Side-chain swaps in a minibinder against an RNHCP domain-containing protein

The starting design is a 71-residue minibinder that lays two helices against an RNHCP domain-containing protein from Chloroflexota. All structures and binding outcomes here are computed, and none comes from an experiment.

Target sequence: MDFLRRLFGGAPAGGSADGAIHLYVRCSRCGSPVHVRVDPRNDLVPEYGDDDIAAEYVLHKEIMDSKCFRIMRAELRYDRARRETSRSLEGGEFITREEFDQLRSA

Starting design: SEAAIQYAIYQGNRAMYQMHLAGYRANAREVRRLQAAGAPRAEIREVIALIRENDRLIREYTQLIREYEAQ

Computed backbone of the complex, before any changes:
């Protein structure tokens, strides 16, 4: 039953198949754009409640600005269905892929 | 100098943070392996206890790191 449940209930019709998390950020000090690729199977950290079942997943990522070498610290949270529920970044701001491409090509 | 000592402590705290985060990730992989293998819930619970300890230490070192960075 669990195999069929994953096929019909857990397999999103339009969801990402690559499995990678892509972060695009900009350093608040020097404005340098940085792209980080994260493997959720290796980098997501479960938070367990009292029932020993993961209630959510947390990604902690240090992102070094390649120009000024400052450390930005990202924290992203995901629900049990692996959908993002929050994000934060210290030392910079999240940007879109399009914004990253524009800043990199400037 | 005092500044150099404080920076070295900060670097040590970041190293400890990274070590426990790596351990937390490895233990999460072990839980997945045990679940896929149909391991008893008690065995899985033992690894979850290690994950909780990693989480506690990650939080402790994160706070120390933030205190330095706020100076």
């Amino acid at each position: 039953m669990d195999f069929l449940r994953r096929l019909f209930g857990g397999a999103p019709a339009g969801g990402s198949a690559d499995g990678a998390i892509h972060l695009y950020v900009r350093c608040s000090r020097c404005g340098s754009p940085v792209h980080v690729r994260v493997d959720p199977r290796n980098d997501l950290v479960p938070e367990y409640g009292d029932d020993d079942i993961a209630a959510e997943y947390v990604l902690h990522k240090e992102i070094m600005d390649s120009k000024c070498f400052r450390i930005m610290r990202a924290e992203l949270r995901y629900d049990r269905a692996r959908r993002e529920t929050s994000r934060s970044l210290e030392g910079g701001e999240f940007i879109t892929r399009e914004e990253f491409d524009q800043l990199r090509s400037a | 100098s005092e500044a150099a000592i404080q920076y070295a402590i900060y670097q040590g705290n970041r190293a400890m943070y990274q070590m426990h985060l790596a351990g937390y990730r490895a233990n999460a992989r072990e839980v997945r392996r045990l679940q896929a293998a149909g391991a008893p819930r008690a065995e899985i619970r033992e690894v979850i206890a290690l994950i909780r300890e990693n989480d506690r230490l990650i939080r402790e070192y994160t706070q120390l790191i933030r205190e330095y960075e706020a100076q």

On the binder's first helix, R14, Y17 and Q18 gather around target E62, while L21, Y24, R25 and R32 reach target H60, V45, D43 and R41, respectively. The second helix runs from the target's Y48–D52 loop, past its E47, to its R73 and E90. Each mutant is built from the best design so far, called the parent, and compared with it. Swaps are always in the binder.

1. V31, on helix 1, only grazes target Y48. Is V31L predicted to help binding, hurt it or be neutral? Result: It hurts. The mutant cannot be placed on the target with confidence, so its contacts offer no explanation.

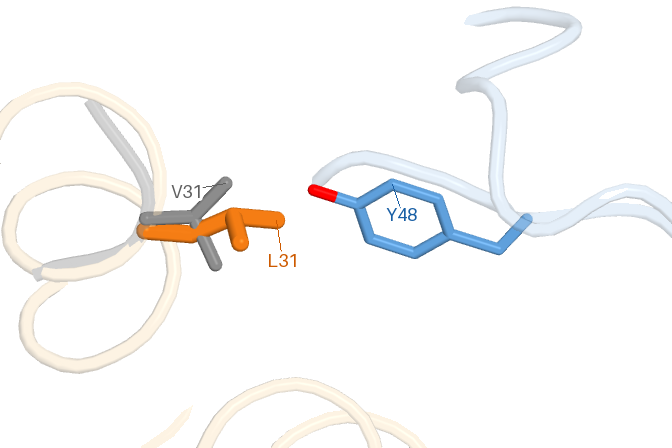
V31L laid onto the parent's pose near target Y48, with the old side chain gray, the new one orange and the target blue. Throughout, dashed lines are the polar contacts of just the one model drawn; a bond that most other predictions lack is treated as absent in the text.

2. R59, on helix 2, forms a salt bridge with target E47 but also lies near the target's positive R77. What would you anticipate from R59K? Result: Essentially no change in predicted binding, and the parent stays. The lysine makes no lasting contact. Losing an attraction and a repulsion together may roughly even out.

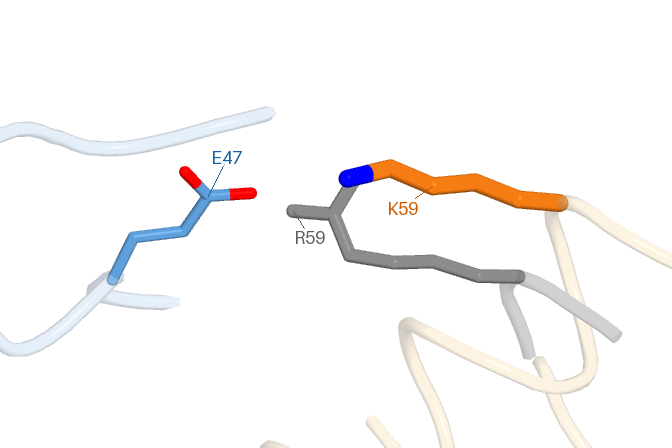
R59K beside target E47.

3. A49, on helix 2, has no regular contact with the target. Would A49R be a gain or a loss? Result: Neither, as modelled, so alanine stays. The arginine finds no partner either, which probably explains why the extra length and charge matter so little.

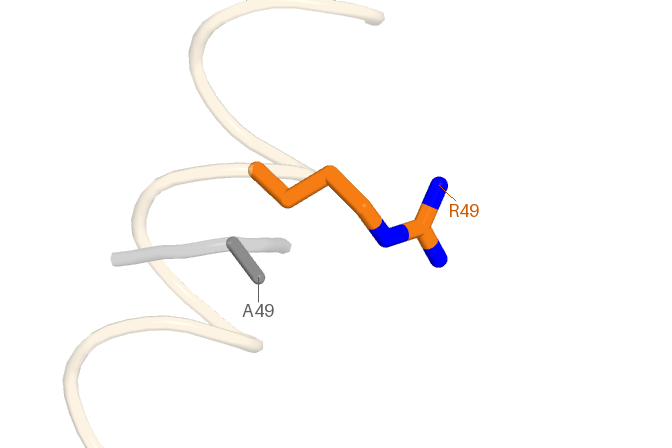
A49R, with no target residue near enough to be drawn.

4. D55, on helix 2, holds its negative charge close to that of target E47. Does D55N come out better, worse or tied? Result: Better in the prediction, and this mutant becomes the parent. N55 hydrogen-bonds to E47. Asparagine is about the size of aspartate but is neutral and can donate a hydrogen bond, so it likely turns a repulsion into an attraction.

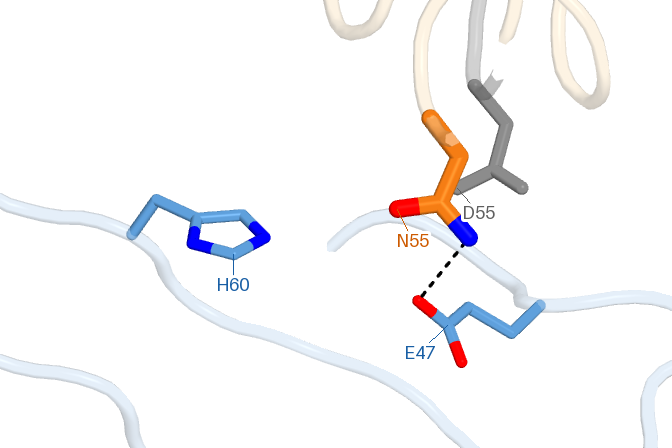
D55N with target E47 and H60.

5. R14, on helix 1, forms a salt bridge with target E62, near the like charge of target R73. Could you say whether R14K is favourable? Result: No, it is predicted to be strongly unfavourable. No reliable binding arrangement emerges. Since lysine keeps the charge, arginine's reach and broad hydrogen-bonding tip may be what matter, though there are no new contacts to confirm this.

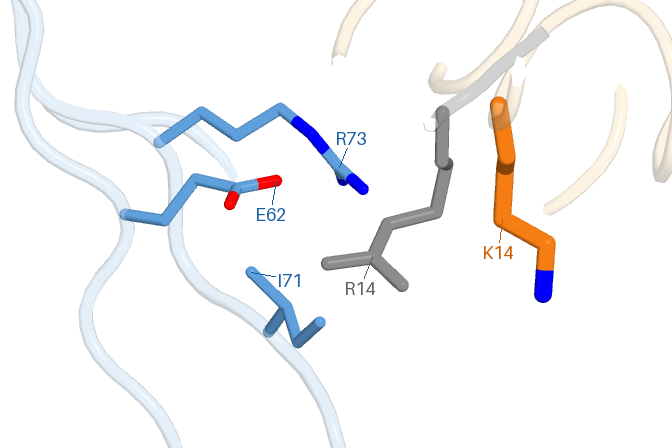
R14K among target E62, I71 and R73.

6. Y17, on helix 1, rests against E62 on a target strand. Suppose Y17W is introduced: what happens to binding? Result: It is expected to improve greatly, and W17 joins N55 in the parent. The tryptophan covers both target H60 and E62, suggesting that its larger ring system fits this strand surface more fully. Elsewhere, binder Y24 settles against target P46 and hydrogen-bonds to its backbone, and binder N55 leans on target E47. Binder Y24 and A28 lose touch with target H60 and V45, respectively.

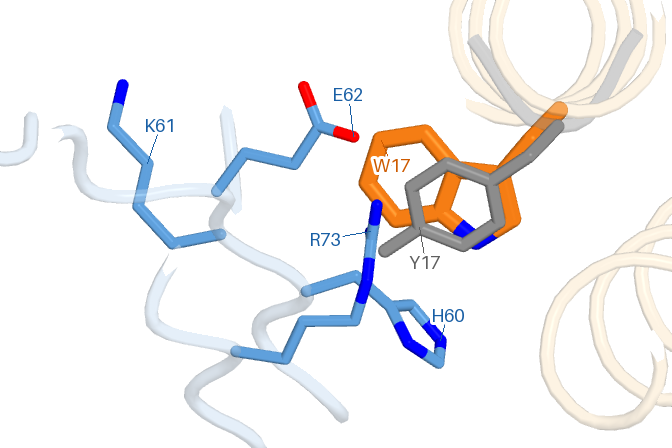
Y17W with target H60, K61, E62 and R73.

7. W17 lies across target H60 and E62, while N55 touches and hydrogen-bonds to target E47. Does W17R/N55R help, hurt or make no difference? Result: It hurts predicted binding badly. Both arginines form salt bridges, R17 with E62 and R55 with E47, but binder Q18 and Y24 lose their hydrogen bonds to target E62 and P46. New charge pairs apparently cannot replace what is lost, although the harm cannot be assigned to either swap alone.

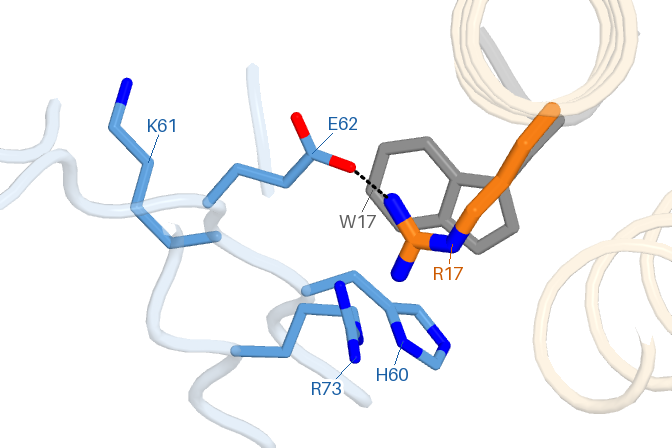
The W17R swap with target H60, K61, E62 and R73.

8. R52, on helix 2, hydrogen-bonds to the backbone of target G49 and D51. What outcome would you expect from R52Y? Result: A steep decline in computed binding. The mutant's position on the target is uncertain. A plausible reason is that arginine can offer hydrogen bonds to several backbone oxygens in this acidic loop, which tyrosine's stiff ring and lone hydroxyl cannot match.

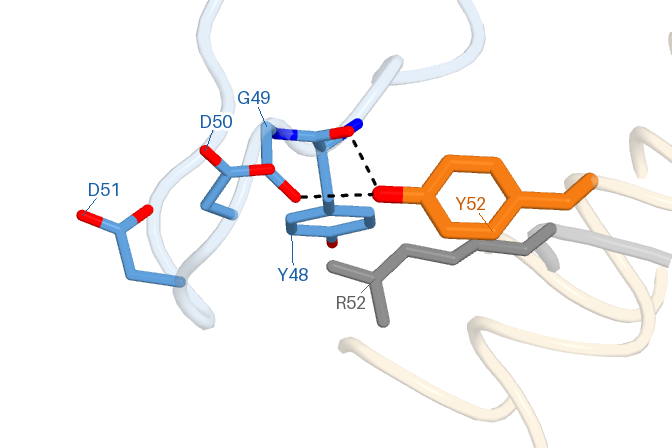
R52Y by the target loop of Y48, G49, D50 and D51.

9. W17 covers target H60 and E62, and R59 pairs with target E47. Is W17E/R59K a gain or a loss? Result: A large predicted loss. E17 forms a salt bridge with target R73 but sits near the negative E62, which loses its hydrogen bond from binder Q18. K59 still pairs with E47. Because R59K alone is neutral in an earlier parent, trading the aromatic ring for an acid is the likelier cause.

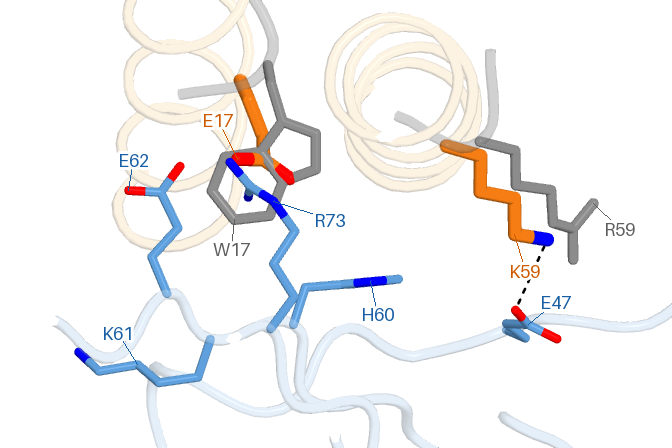
W17E/R59K with target E47, H60, E62 and R73.

10. On helix 1, R25 lies against target D43 and V45 and forms a salt bridge with D43, while R32 hydrogen-bonds to the backbone of target R41. Is R25L/R32M better, worse or a tie? Result: Far worse, as modelled. L25 still touches D43 and V45 but has no salt bridge, and M32 meets target F3 instead of R41. Removing both polar links at once may be the problem, but this mutant does not separate them.

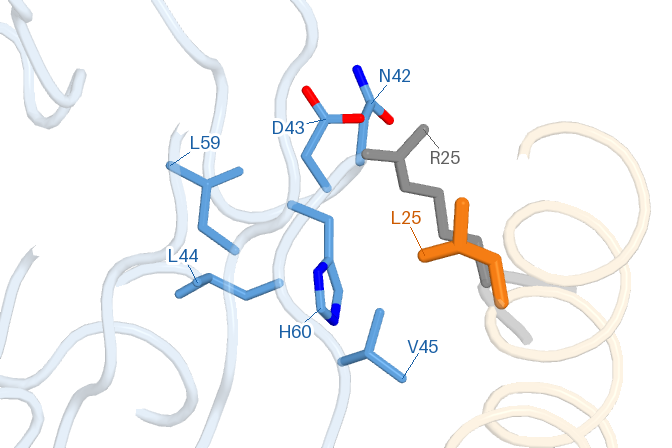
The R25L swap with target N42, D43, V45 and H60.

11. Y24, on helix 1, sits against target V45 and P46 and hydrogen-bonds to the P46 backbone. Is Y24R a favourable change? Result: No, the prediction is very unfavourable. R24 keeps V45 and hydrogen-bonds to target H60, but both it and binder A28 lose contact with P46. A long, charged side chain seems poorly suited to this small nonpolar patch.

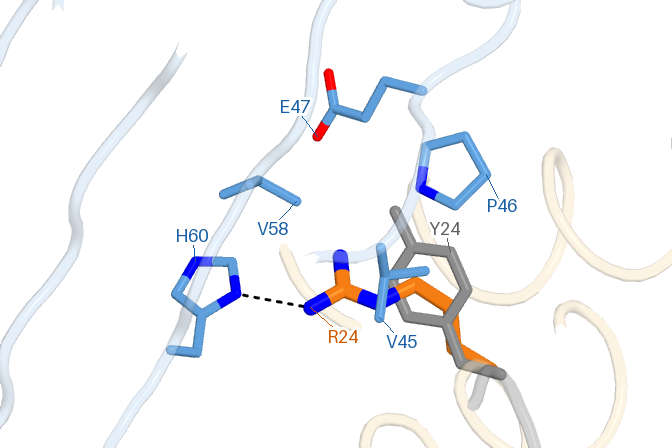
Y24R with target V45, P46, E47 and H60.

12. R66, late in helix 2, forms salt bridges with target E75 and E90 and lies along E90. What happens if R66N is introduced? Result: Binding is predicted to weaken. N66 still touches E90 and hydrogen-bonds to target R73, but both salt bridges are gone. A short, neutral amide is probably a poorer match for this pair of acids.

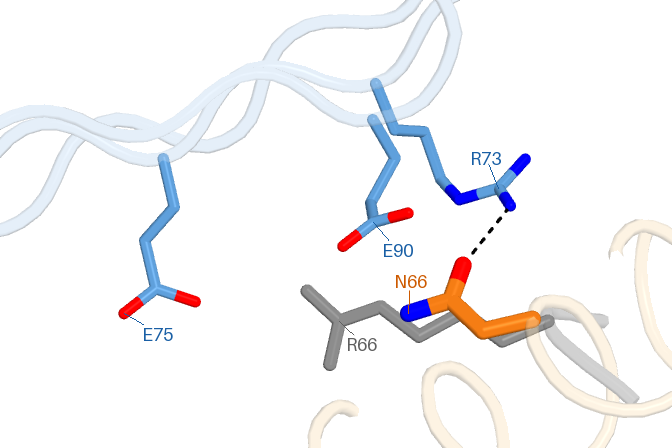
R66N among target R73, E75 and E90.

13. W17 contacts target H60 and E62, and Y24 contacts target V45 and P46. How would you rate W17Y/Y24R: helpful, harmful or neutral? Result: Very harmful to modelled binding. Y17 reaches only E62, while R24 again keeps V45 and trades P46 for a hydrogen bond to H60. Mutants 6 and 11 suggest that both swaps contribute.

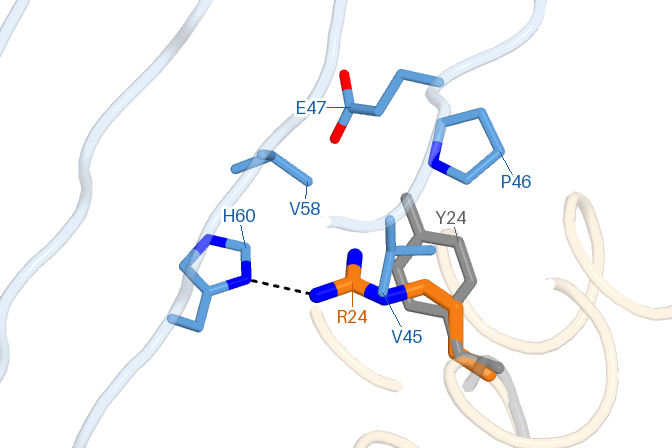
The Y24R swap of W17Y/Y24R, with target V45, P46, E47 and H60.

14. Y7, early in helix 1, makes no persistent contact with the target. What would you anticipate from Y7F? Result: A decline in predicted binding. F7 does not engage the target either, and far along the chain binder E69 stops resting on target R73. The contacts do not clearly explain the cost of removing the hydroxyl.

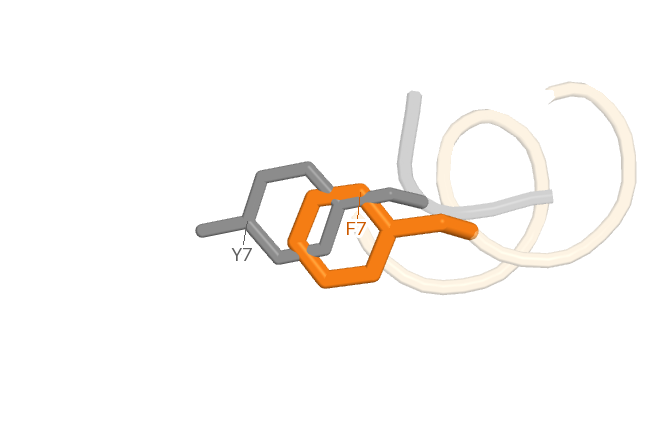
Y7F, with no target residue close enough to show.

15. Y24 touches target V45 and P46, with a hydrogen bond to the P46 backbone. R25 touches V45 and forms a salt bridge with target D43. Would Y24A/R25Q be a gain or a loss? Result: A large computed gain, and both swaps pass into the parent. A24 still meets V45, and Q25 lies against D43 and hydrogen-bonds to its backbone. Binder N55 now bonds to the backbone of target P46, and binder R52 to that of target Y48. Removing the bulky ring may let this stretch of the target settle against helix 2.

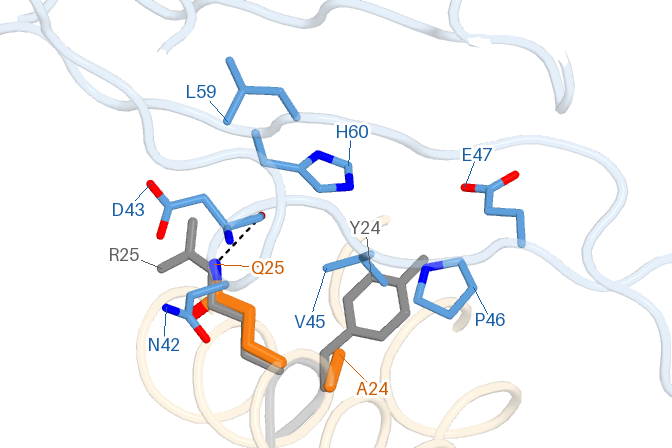
Y24A/R25Q with target D43, V45, P46, E47 and H60.

16. Q18, on helix 1, hydrogen-bonds to target E62, and I48, on helix 2, nestles against target Y48 and D52. Does Q18K/I48M rank better, worse or level? Result: Level in the prediction, so the parent is kept. K18 forms a salt bridge with E62, and M48 keeps the same neighbours. However, binder R52 loses its hydrogen bond to Y48 and its salt bridge with D52, so gains and losses may cancel.

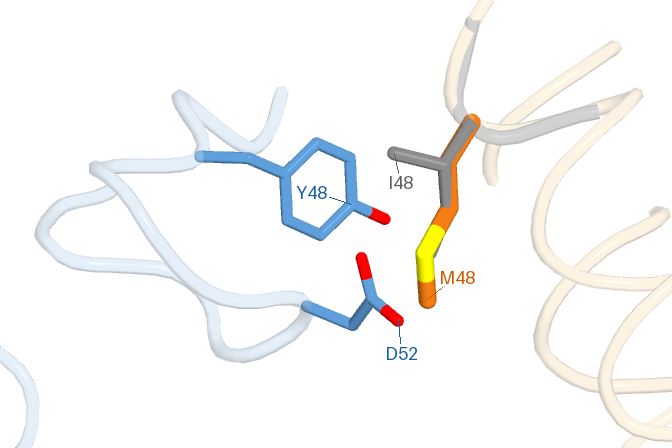
The I48M swap beside target Y48 and D52.

17. W17 spans target H60 and E62, while T62, on helix 2, just brushes target E75. Could you say whether W17F/T62I is favourable? Result: It is predicted to be neutral, and is not carried forward. F17 keeps both of tryptophan's partners, and I62 only skims H60. Phenylalanine seems able to supply the needed aromatic face, at least alongside I62, so covering both residues may matter more than ring size.

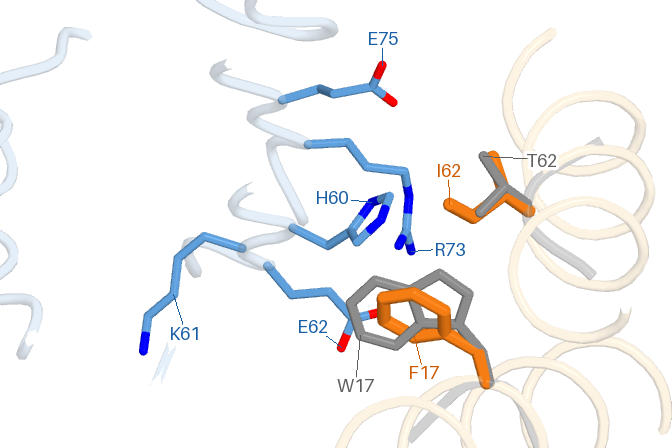
W17F/T62I with target H60, E62, R73 and E75.

18. Q25 touches target D43 and hydrogen-bonds to its backbone. Suppose Q25R puts the arginine back: what happens to binding? Result: Little change is predicted, and glutamine stays. R25 makes the same contacts. Since either residue serves beside A24, the large gain in mutant 15 most likely comes from Y24A.

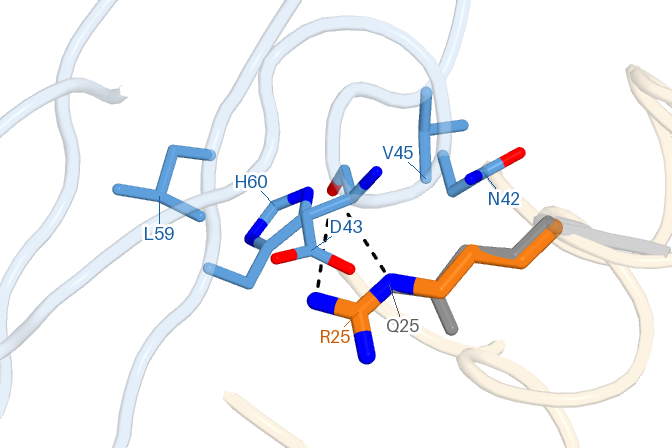
Q25R with target N42, D43, V45 and H60.

19. R32 hydrogen-bonds to the backbone of target R41. Does R32E help, hurt or leave binding alone? Result: It is neutral in the model, and the parent stands. E32 gives up that bond and has only a glancing contact with target R82. The bond appears dispensable here, which points tentatively to R25L as the trouble in mutant 10, although that mutant has a different parent.

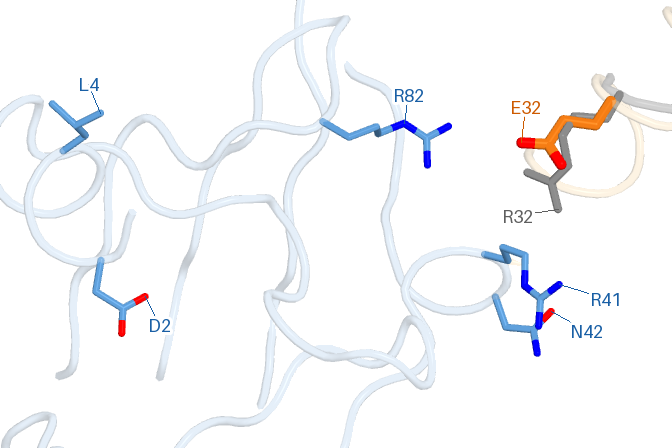
R32E with target D2, L4, R41, N42 and R82.

The best design overall is mutant 15, which carries Y17W/Y24A/R25Q/D55N relative to the start. It is predicted to bind far better than the starting design, and its interface is modelled with confidence.

Final design: SEAAIQYAIYQGNRAMWQMHLAGAQANAREVRRLQAAGAPRAEIREVIALIRENNRLIREYTQLIREYEAQ

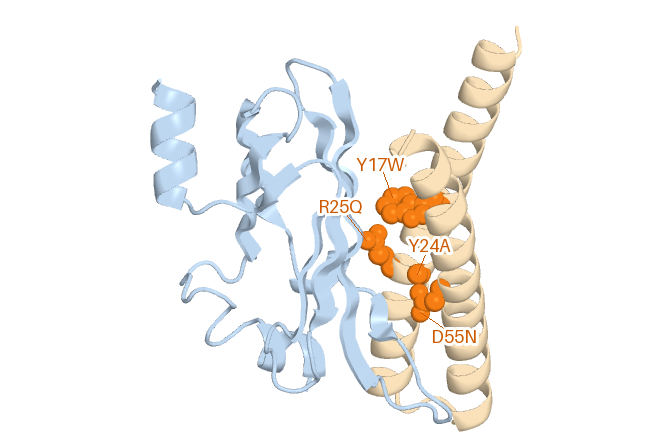
The whole final complex, with the target pale blue, the binder pale orange and the side chains of Y17W/Y24A/R25Q/D55N as orange spheres.

What does this target want from a binder? On helix 1, the predictions favour an aromatic residue at 17 that covers target H60 and E62: tryptophan, or perhaps phenylalanine. They favour arginine at 14 to pair with target E62, and a small side chain, alanine, at 24 against target V45. At 25, glutamine and arginine serve about equally against target D43.

On helix 2, they favour arginine at 52 to hold the backbone of the target's acidic loop, asparagine at 55 as a neutral hydrogen-bond donor near target P46 and E47, and arginine at 66 for target E75 and E90. Binder positions 32, 49 and 59 each tolerate the single swap tried, and 18, 48 and 62 tolerate change as part of a pair.

The predictions argue against an acid facing target E47 or E62, tyrosine or arginine at 24, lysine at 14, tyrosine at 52, asparagine at 66, and making 25 and 32 nonpolar together. Even the mild V31L and Y7F swaps lower predicted binding, for unclear reasons. Although much of this site is acidic, adding salt bridges is not enough: the largest predicted gains come with better shape fit and new hydrogen bonds to the target's backbone.